# Redesigning a minibinder against a topoisomerase zinc finger protein

The target is a DNA topoisomerase type IA zinc finger domain-containing protein from Bacillaceae, possibly just one domain of it. Its site spans strands, loops and helix, mixing hydrophobic and charged side chains.

Target sequence: MSDIICPECKTEYYLHHFKLPFKEPGETLRCKCGKELYSYDKGTDDYRLEEVGEYKKRMAALEEERSKYPTCDCGLKMVPRTGPYGNFFGCSKYPKGCKKIVKR

Starting 80-residue binder: HPYYYLFERLIEILRRFVERYGYEELEEEVEELAREVRRARSRRAMRRLFRRVIRRIAYEFEEEHLEELQREFVRAFEAV

Co-folded model of the target and the binder:
Amino acid sequence: MSDIICPECKTEYYLHHFKLPFKEPGETLRCKCGKELYSYDKGTDDYRLEEVGEYKKRMAALEEERSKYPTCDCGLKMVPRTGPYGNFFGCSKYPKGCKKIVKR
Amino acid sequence: HPYYYLFERLIEILRRFVERYGYEELEEEVEELAREVRRARSRRAMRRLFRRVIRRIAYEFEEEHLEELQREFVRAFEAV
Repeated sequence: MSDIICPECKTEYYLHHFKLPFKEPGETLRCKCGKELYSYDKGTDDYRLEEVGEYKKRMAALEEERSKYPTCDCGLKMVPRTGPYGNFFGCSKYPKGCKKIVKR
Repeated sequence: HPYYYLFERLIEILRRFVERYGYEELEEEVEELAREVRRARSRRAMRRLFRRVIRRIAYEFEEEHLEELQREFVRAFEAV
């Protein structure tokens, strides 16, 4: 599902939003073909366009990488972390989850 | 100055999230941001630098982590 479809070239985009803790100038966001797709005024909102195809490729790569991580005793995928004694995997919900560590 | 303090707090929040959620590829980028913010000579330069980094780093977070990050940033801004 997309947020915006370019009326000229039909390329589909997601419109990402992030709230800033300060005001910044607004922007005009454009399709690769040059068509203006979204515009916003000065304020605390930041928007970015991403092609739906690029988003899906990026998410698939992330999921493939995460699929290789071990599973902790909670049943959750562990995440890579760096500590004072080197690299390890830890529970994705640490410290609220379990404290299992897998050296990597 | 309160503005510099705000930016140090925002960077610390980024550090925590990168470490907590395992975005280790972004650790050096966050430290480079910290160094660049300390060298910035104006508030405008600091804001633009931070916005650039948000666009580079925060949009790489998973949606749940990004939502949490945004809430922490808003809370830090309100404390100033």

All structures and outcomes here are computed, not measured. Each variant changes the best binder so far, called the reference.

## R47Y and R51F

Q: How do R to Y at position 47 and R to F at position 51 alter predicted recognition?

A: It worsens greatly. These helix 3 arginines form salt bridges with target E24 and D46, respectively. Aromatic rings cannot replace those charges, which may explain why no reliable pose emerges.

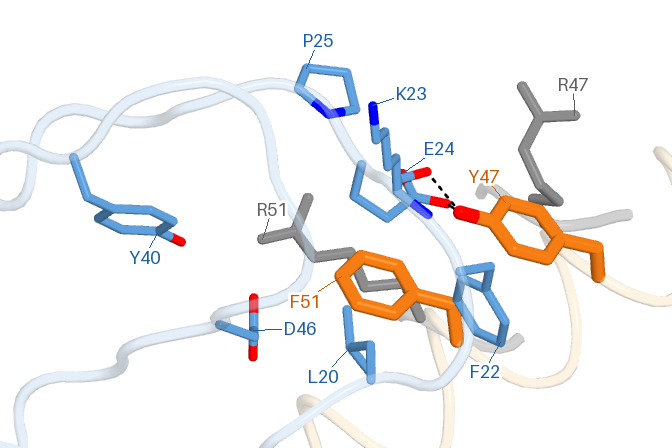
Changes R47Y and R51F near target F22, E24 and D46, with old side chains gray, new ones orange and target residues blue. Dashes in these pictures mark polar contacts in a single prediction; only those that persist from model to model count as bonds in the text.

## Y59L, E62M and L66M

Q: Are Y to L at position 59, E to M at position 62 and L to M at position 66 a predicted improvement?

A: No, a large step backward. In the reference, binder Y59 hydrogen-bonds to target F18 and D46, binder E62 pairs with target R66, and binder L66 touches target F18. The variant's placement is uncertain, obscuring which change matters.

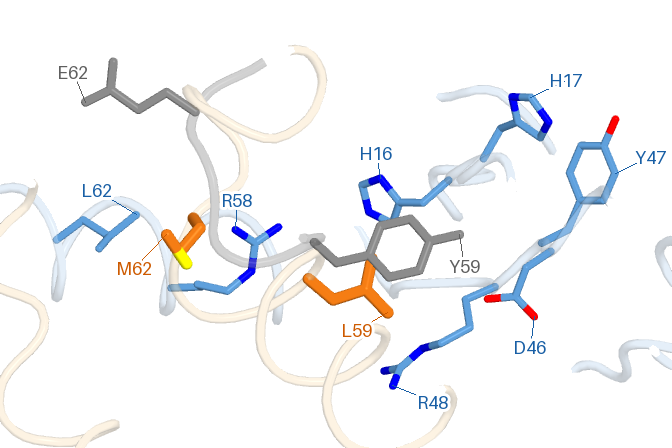
Changes Y59L and E62M near target H16, D46 and L62.

## E64D and Q70E

Q: If I introduce E to D at position 64 and Q to E at position 70, does predicted binding fall?

A: No, it holds about steady, and the reference stays. Position 64 makes no lasting contact either way, while binder E70 preserves glutamine's hydrogen bond to the target's K19 backbone.

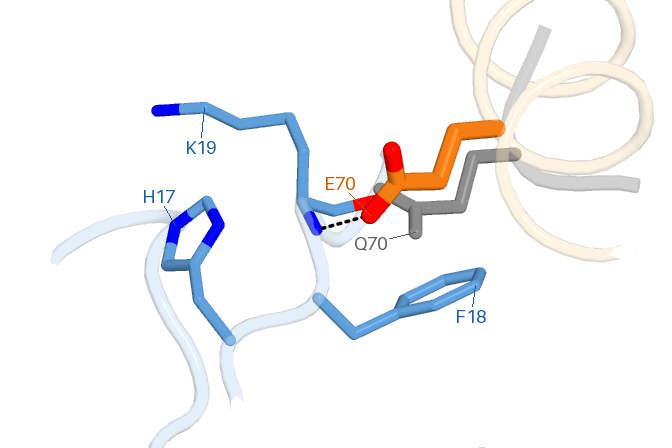
Change Q70E near target F18 and K19.

## F7G and R20L

Q: Are F to G at position 7 and R to L at position 20 enhancing, neutral or detrimental for predicted affinity?

A: Neutral, and neither is kept. Helix 1 gives up packing against target F22 and a backbone hydrogen bond to target R81, but the new leucine meets target S92, perhaps compensating.

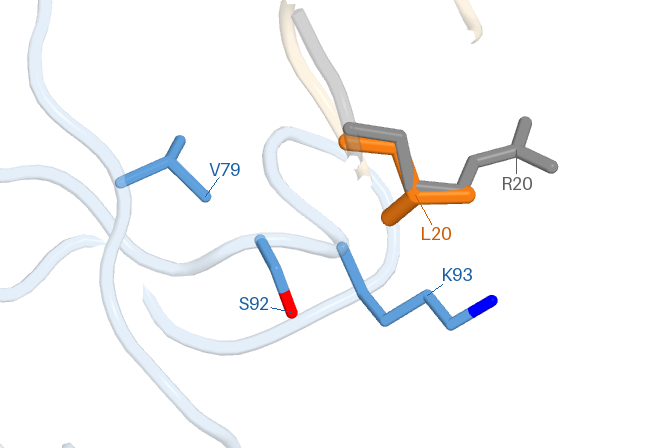
Change R20L, binders superimposed, near target V79 and S92.

## F50L and E62F

Q: What do F to L at position 50 and E to F at position 62 do to modelled recognition?

A: It worsens, leaving no dependable pose. The binder loses a ring that rests on target F22 and an acid that pairs with target R66. Either could matter.

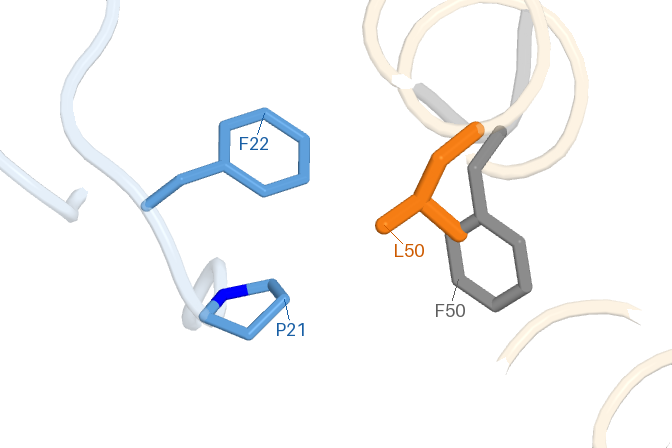
Change F50L near target P21 and F22.

## Y59D and F73N

Q: Are Y to D at position 59 and F to N at position 73 predicted to improve on the reference?

A: Yes, and both carry forward. Binder D59 trades tyrosine's hydrogen bonds for salt bridges to target R48 and R58, plausibly outweighing repulsion from target E50. Position 73 switches from target F18 to P21. Neither change can be credited alone.

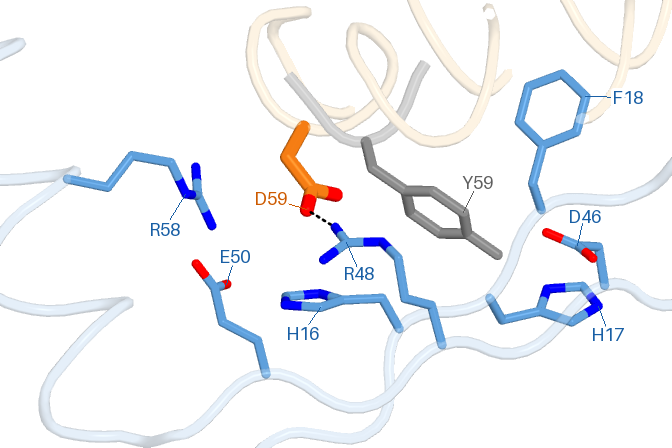
Change Y59D near target R48, E50 and R58.

## F7L, G22F and R48L

Q: If I make F to L at position 7, G to F at position 22 and R to L at position 48, does predicted binding drop?

A: Yes, sharply, with no trustworthy pose. Binder F7 normally meets target F22, and binder R48 grazes target E24. The binder's loop residue G22 brushes target P80 and R81, where a ring may not fit.

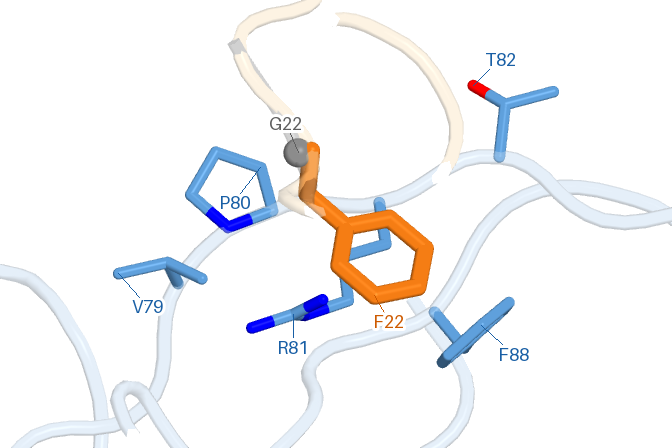
Change G22F, overlaid on the reference pose, near target P80 and R81.

## Y23F and R47F

Q: How would you classify Y to F at position 23 with R to F at position 47 for predicted affinity?

A: Strongly detrimental, and the binder cannot be placed reliably. Its Y23 has no steady contact in the reference, so suspicion falls on losing the salt bridge from binder R47 to target E24.

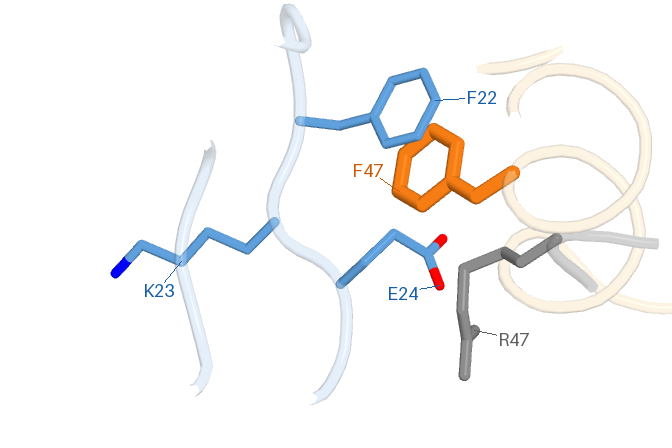
Change R47F near target F22 and E24.

## R47G, F50W and Q70N

Q: How do R to G at position 47, F to W at position 50 and Q to N at position 70 affect predicted recognition?

A: It worsens, and the pose shifts. Glycine forfeits the salt bridge to target E24, and tryptophan meets target P21 instead of L20 and F22. Asparagine retains the bond to the target's K19 backbone.

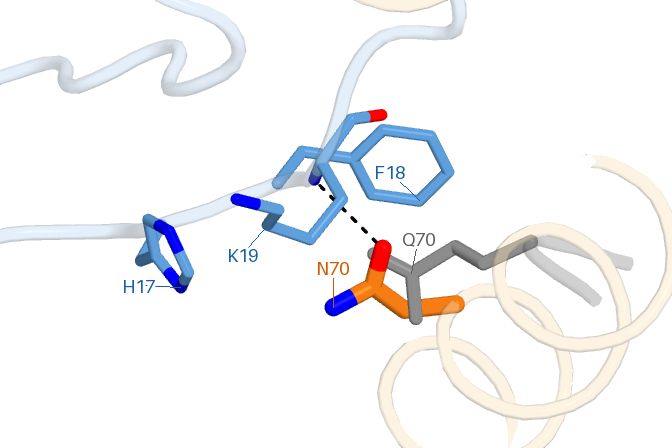
Change Q70N near target F18 and K19.

## R20K, I54M and E60V

Q: Are R to K at position 20, I to M at position 54 and E to V at position 60 expected to beat the reference?

A: Yes, and all three are kept. Lysine preserves the backbone bond to target R81, and flexible methionine stays against target F18. Position 60, previously just brushing target R66, now hydrogen-bonds to it through the binder backbone. Any of them may contribute.

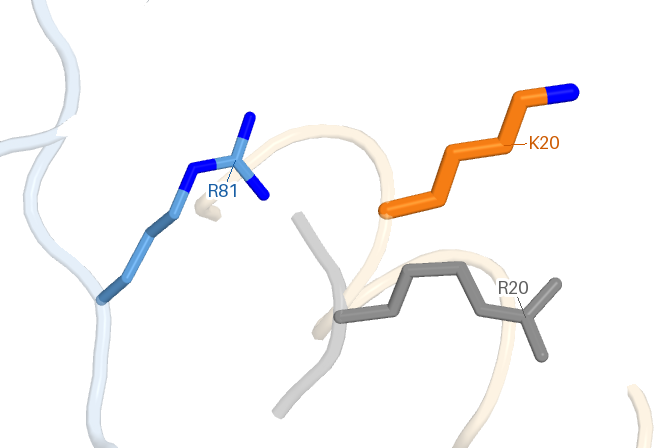
Change R20K near target R81.

## L10A, R51F and L66Q

Q: With L to A at position 10, R to F at position 51 and L to Q at position 66, does predicted binding decline?

A: Yes, it drops, and the binder shifts. Alanine still reaches target P21, and position 66 loses only a marginal contact. The likelier cause is position 51, which trades salt bridges to target E24, E27 and D46 for packing against target F18 and R48.

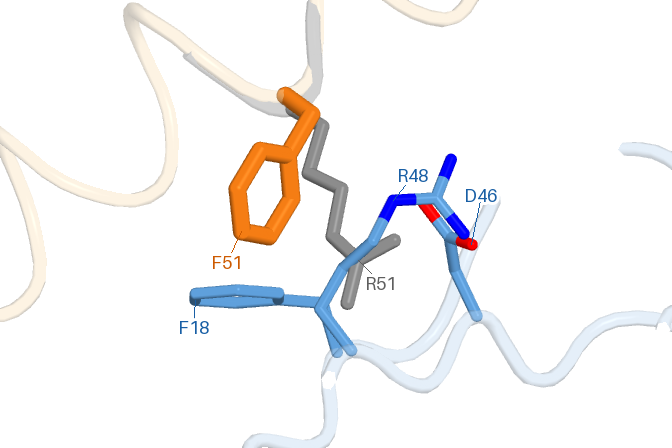
Change R51F, binders superimposed, near target F18, D46 and R48.

## E24D and R51Y

Q: Is E to D at position 24 with R to Y at position 51 enhancing, neutral or detrimental for computed affinity?

A: Strongly detrimental, with a different pose. The shorter acid pairs with target R81 instead of R104. Tyrosine touches target L20 and R48 but cannot reproduce arginine's salt bridges, again suggesting that charge matters here.

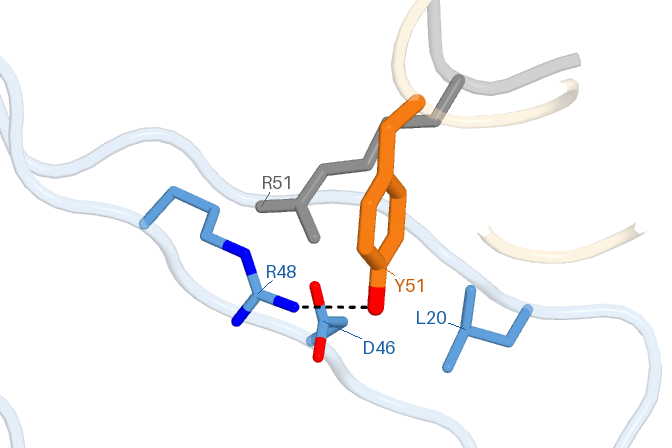
Change R51Y, binders superimposed, near target L20, D46 and R48.

## R55Y and D59G

Q: How do R to Y at position 55 and D to G at position 59 alter modelled recognition?

A: It worsens greatly. Tyrosine keeps arginine's packing partners and hydrogen-bonds to target D46, but the salt bridges to target E27 and D46 vanish. Glycine loses the one to target R48. Packing apparently cannot substitute for these charge pairs.

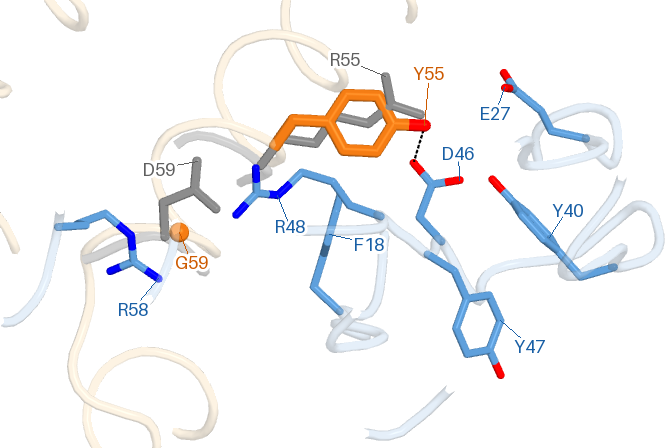
Changes R55Y and D59G near target E27, D46 and R48.

## A58Q and F61V

Q: Are A to Q at position 58 and F to V at position 61 a predicted improvement?

A: Yes, and this becomes the reference. Glutamine keeps alanine's contact with target F18 and adds hydrogen bonds to the target's R48 and H17 backbone. That is a plausible source of the gain, although position 61, without steady contacts, could act indirectly.

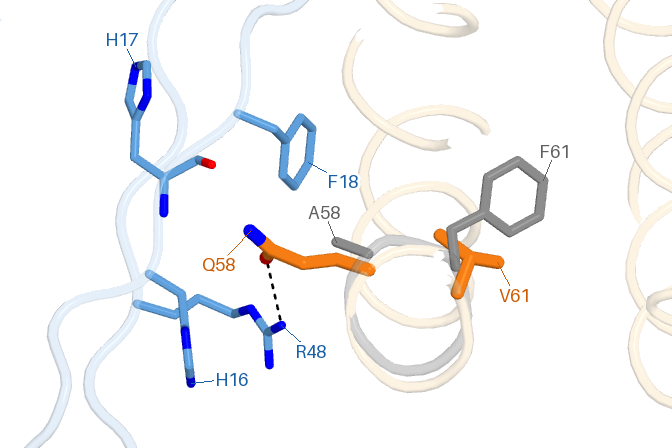
Changes A58Q and F61V with target H17, F18 and R48.

## M54L and N73I

Q: If I introduce M to L at position 54 and N to I at position 73, does predicted binding go down?

A: Yes, it drops. The positions still touch target F18 and P21, respectively, so their own contacts do not explain it. Elsewhere, binder R51 and R55 lose packing against target L20 and F18, suggesting an altered fit.

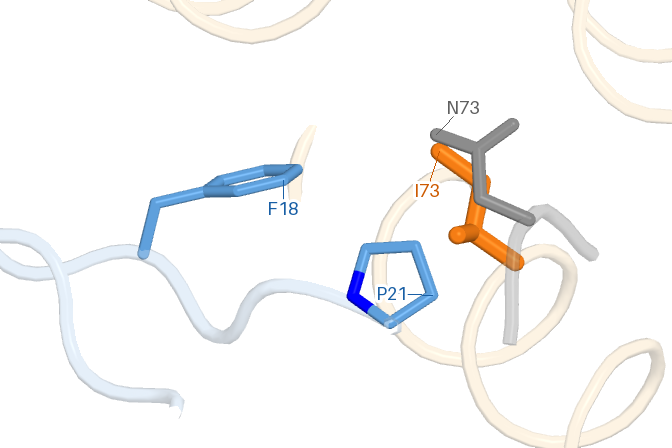
Change N73I near target F18 and P21.

## E19S and E62Q

Q: How would you classify E to S at position 19 with E to Q at position 62 for expected affinity?

A: Neutral, so the reference stands. Position 19 bonds to target R81 through its backbone, which serine also provides. Position 62 loses only a glancing contact with target R66.

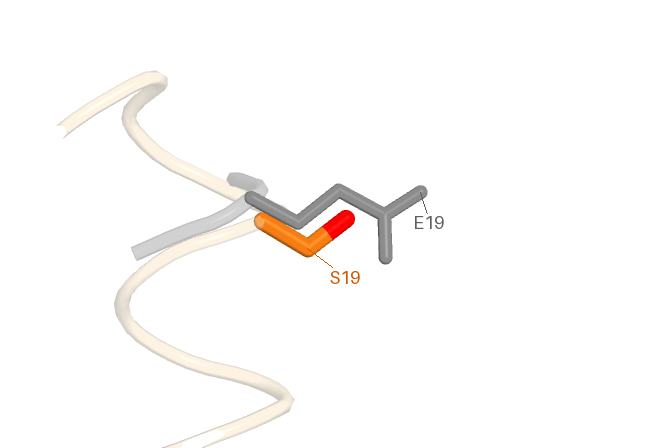
Change E19S, with no target residue close enough to draw.

## L10F and R48Q

Q: What do L to F at position 10 and R to Q at position 48 do to predicted recognition?

A: It worsens. Phenylalanine loses leucine's contact with target P21, and glutamine loses a faint one with target E24. Binder R55 also gives up its salt bridge to target E27, so the cost may be partly indirect.

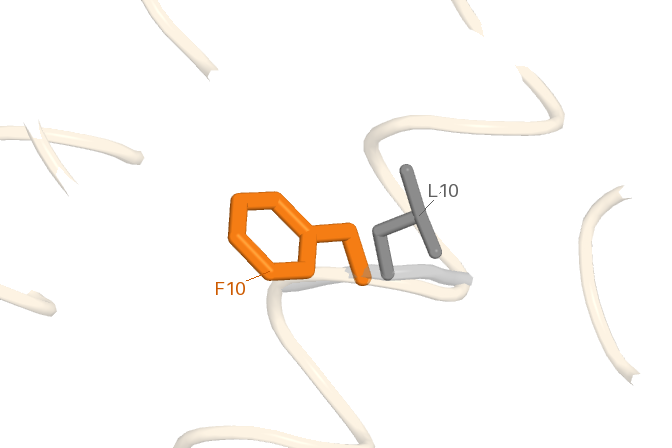
Change L10F, binders superimposed, with no target residue close enough to draw.

## The resulting design

The best design is the variant adding Q58 and V61, which inherits K20, M54, D59, V60 and N73. It is predicted to bind far better than the start, with a confidently modelled interface.

Final sequence: HPYYYLFERLIEILRRFVEKYGYEELEEEVEELAREVRRARSRRAMRRLFRRVMRRIQDVVEEEHLEELQRENVRAFEAV

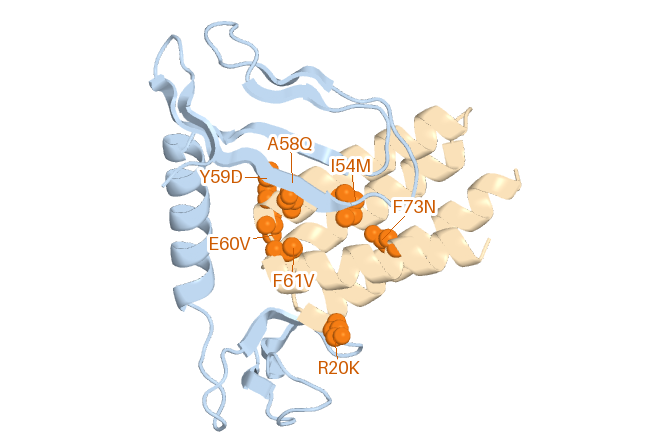
The whole complex, with target pale blue, binder pale orange and changed side chains as orange spheres.

## What this target wants

The predictions favor a helix 3 that matches the target's charges. Binder arginines at 47, 51 and 55 meet target E24, E27 and D46, while binder Q58 and D59 offer target R48 a hydrogen bond and an acid.

They also favor hydrophobic cover for target F18, P21 and F22, supplied by binder L10, F50, M54 and F77. Binder N73 fits alongside, and position 70 accepts glutamine or glutamate for bonding to the target's K19 backbone. Binder positions 19 and 20 appear tolerant.

Because changes come in groups, individual preferences remain inferences. Still, the predictions argue against replacing those three arginines with aromatics, stripping the acid from position 59, resizing binder F50, or adding bulk at positions 10 and 22.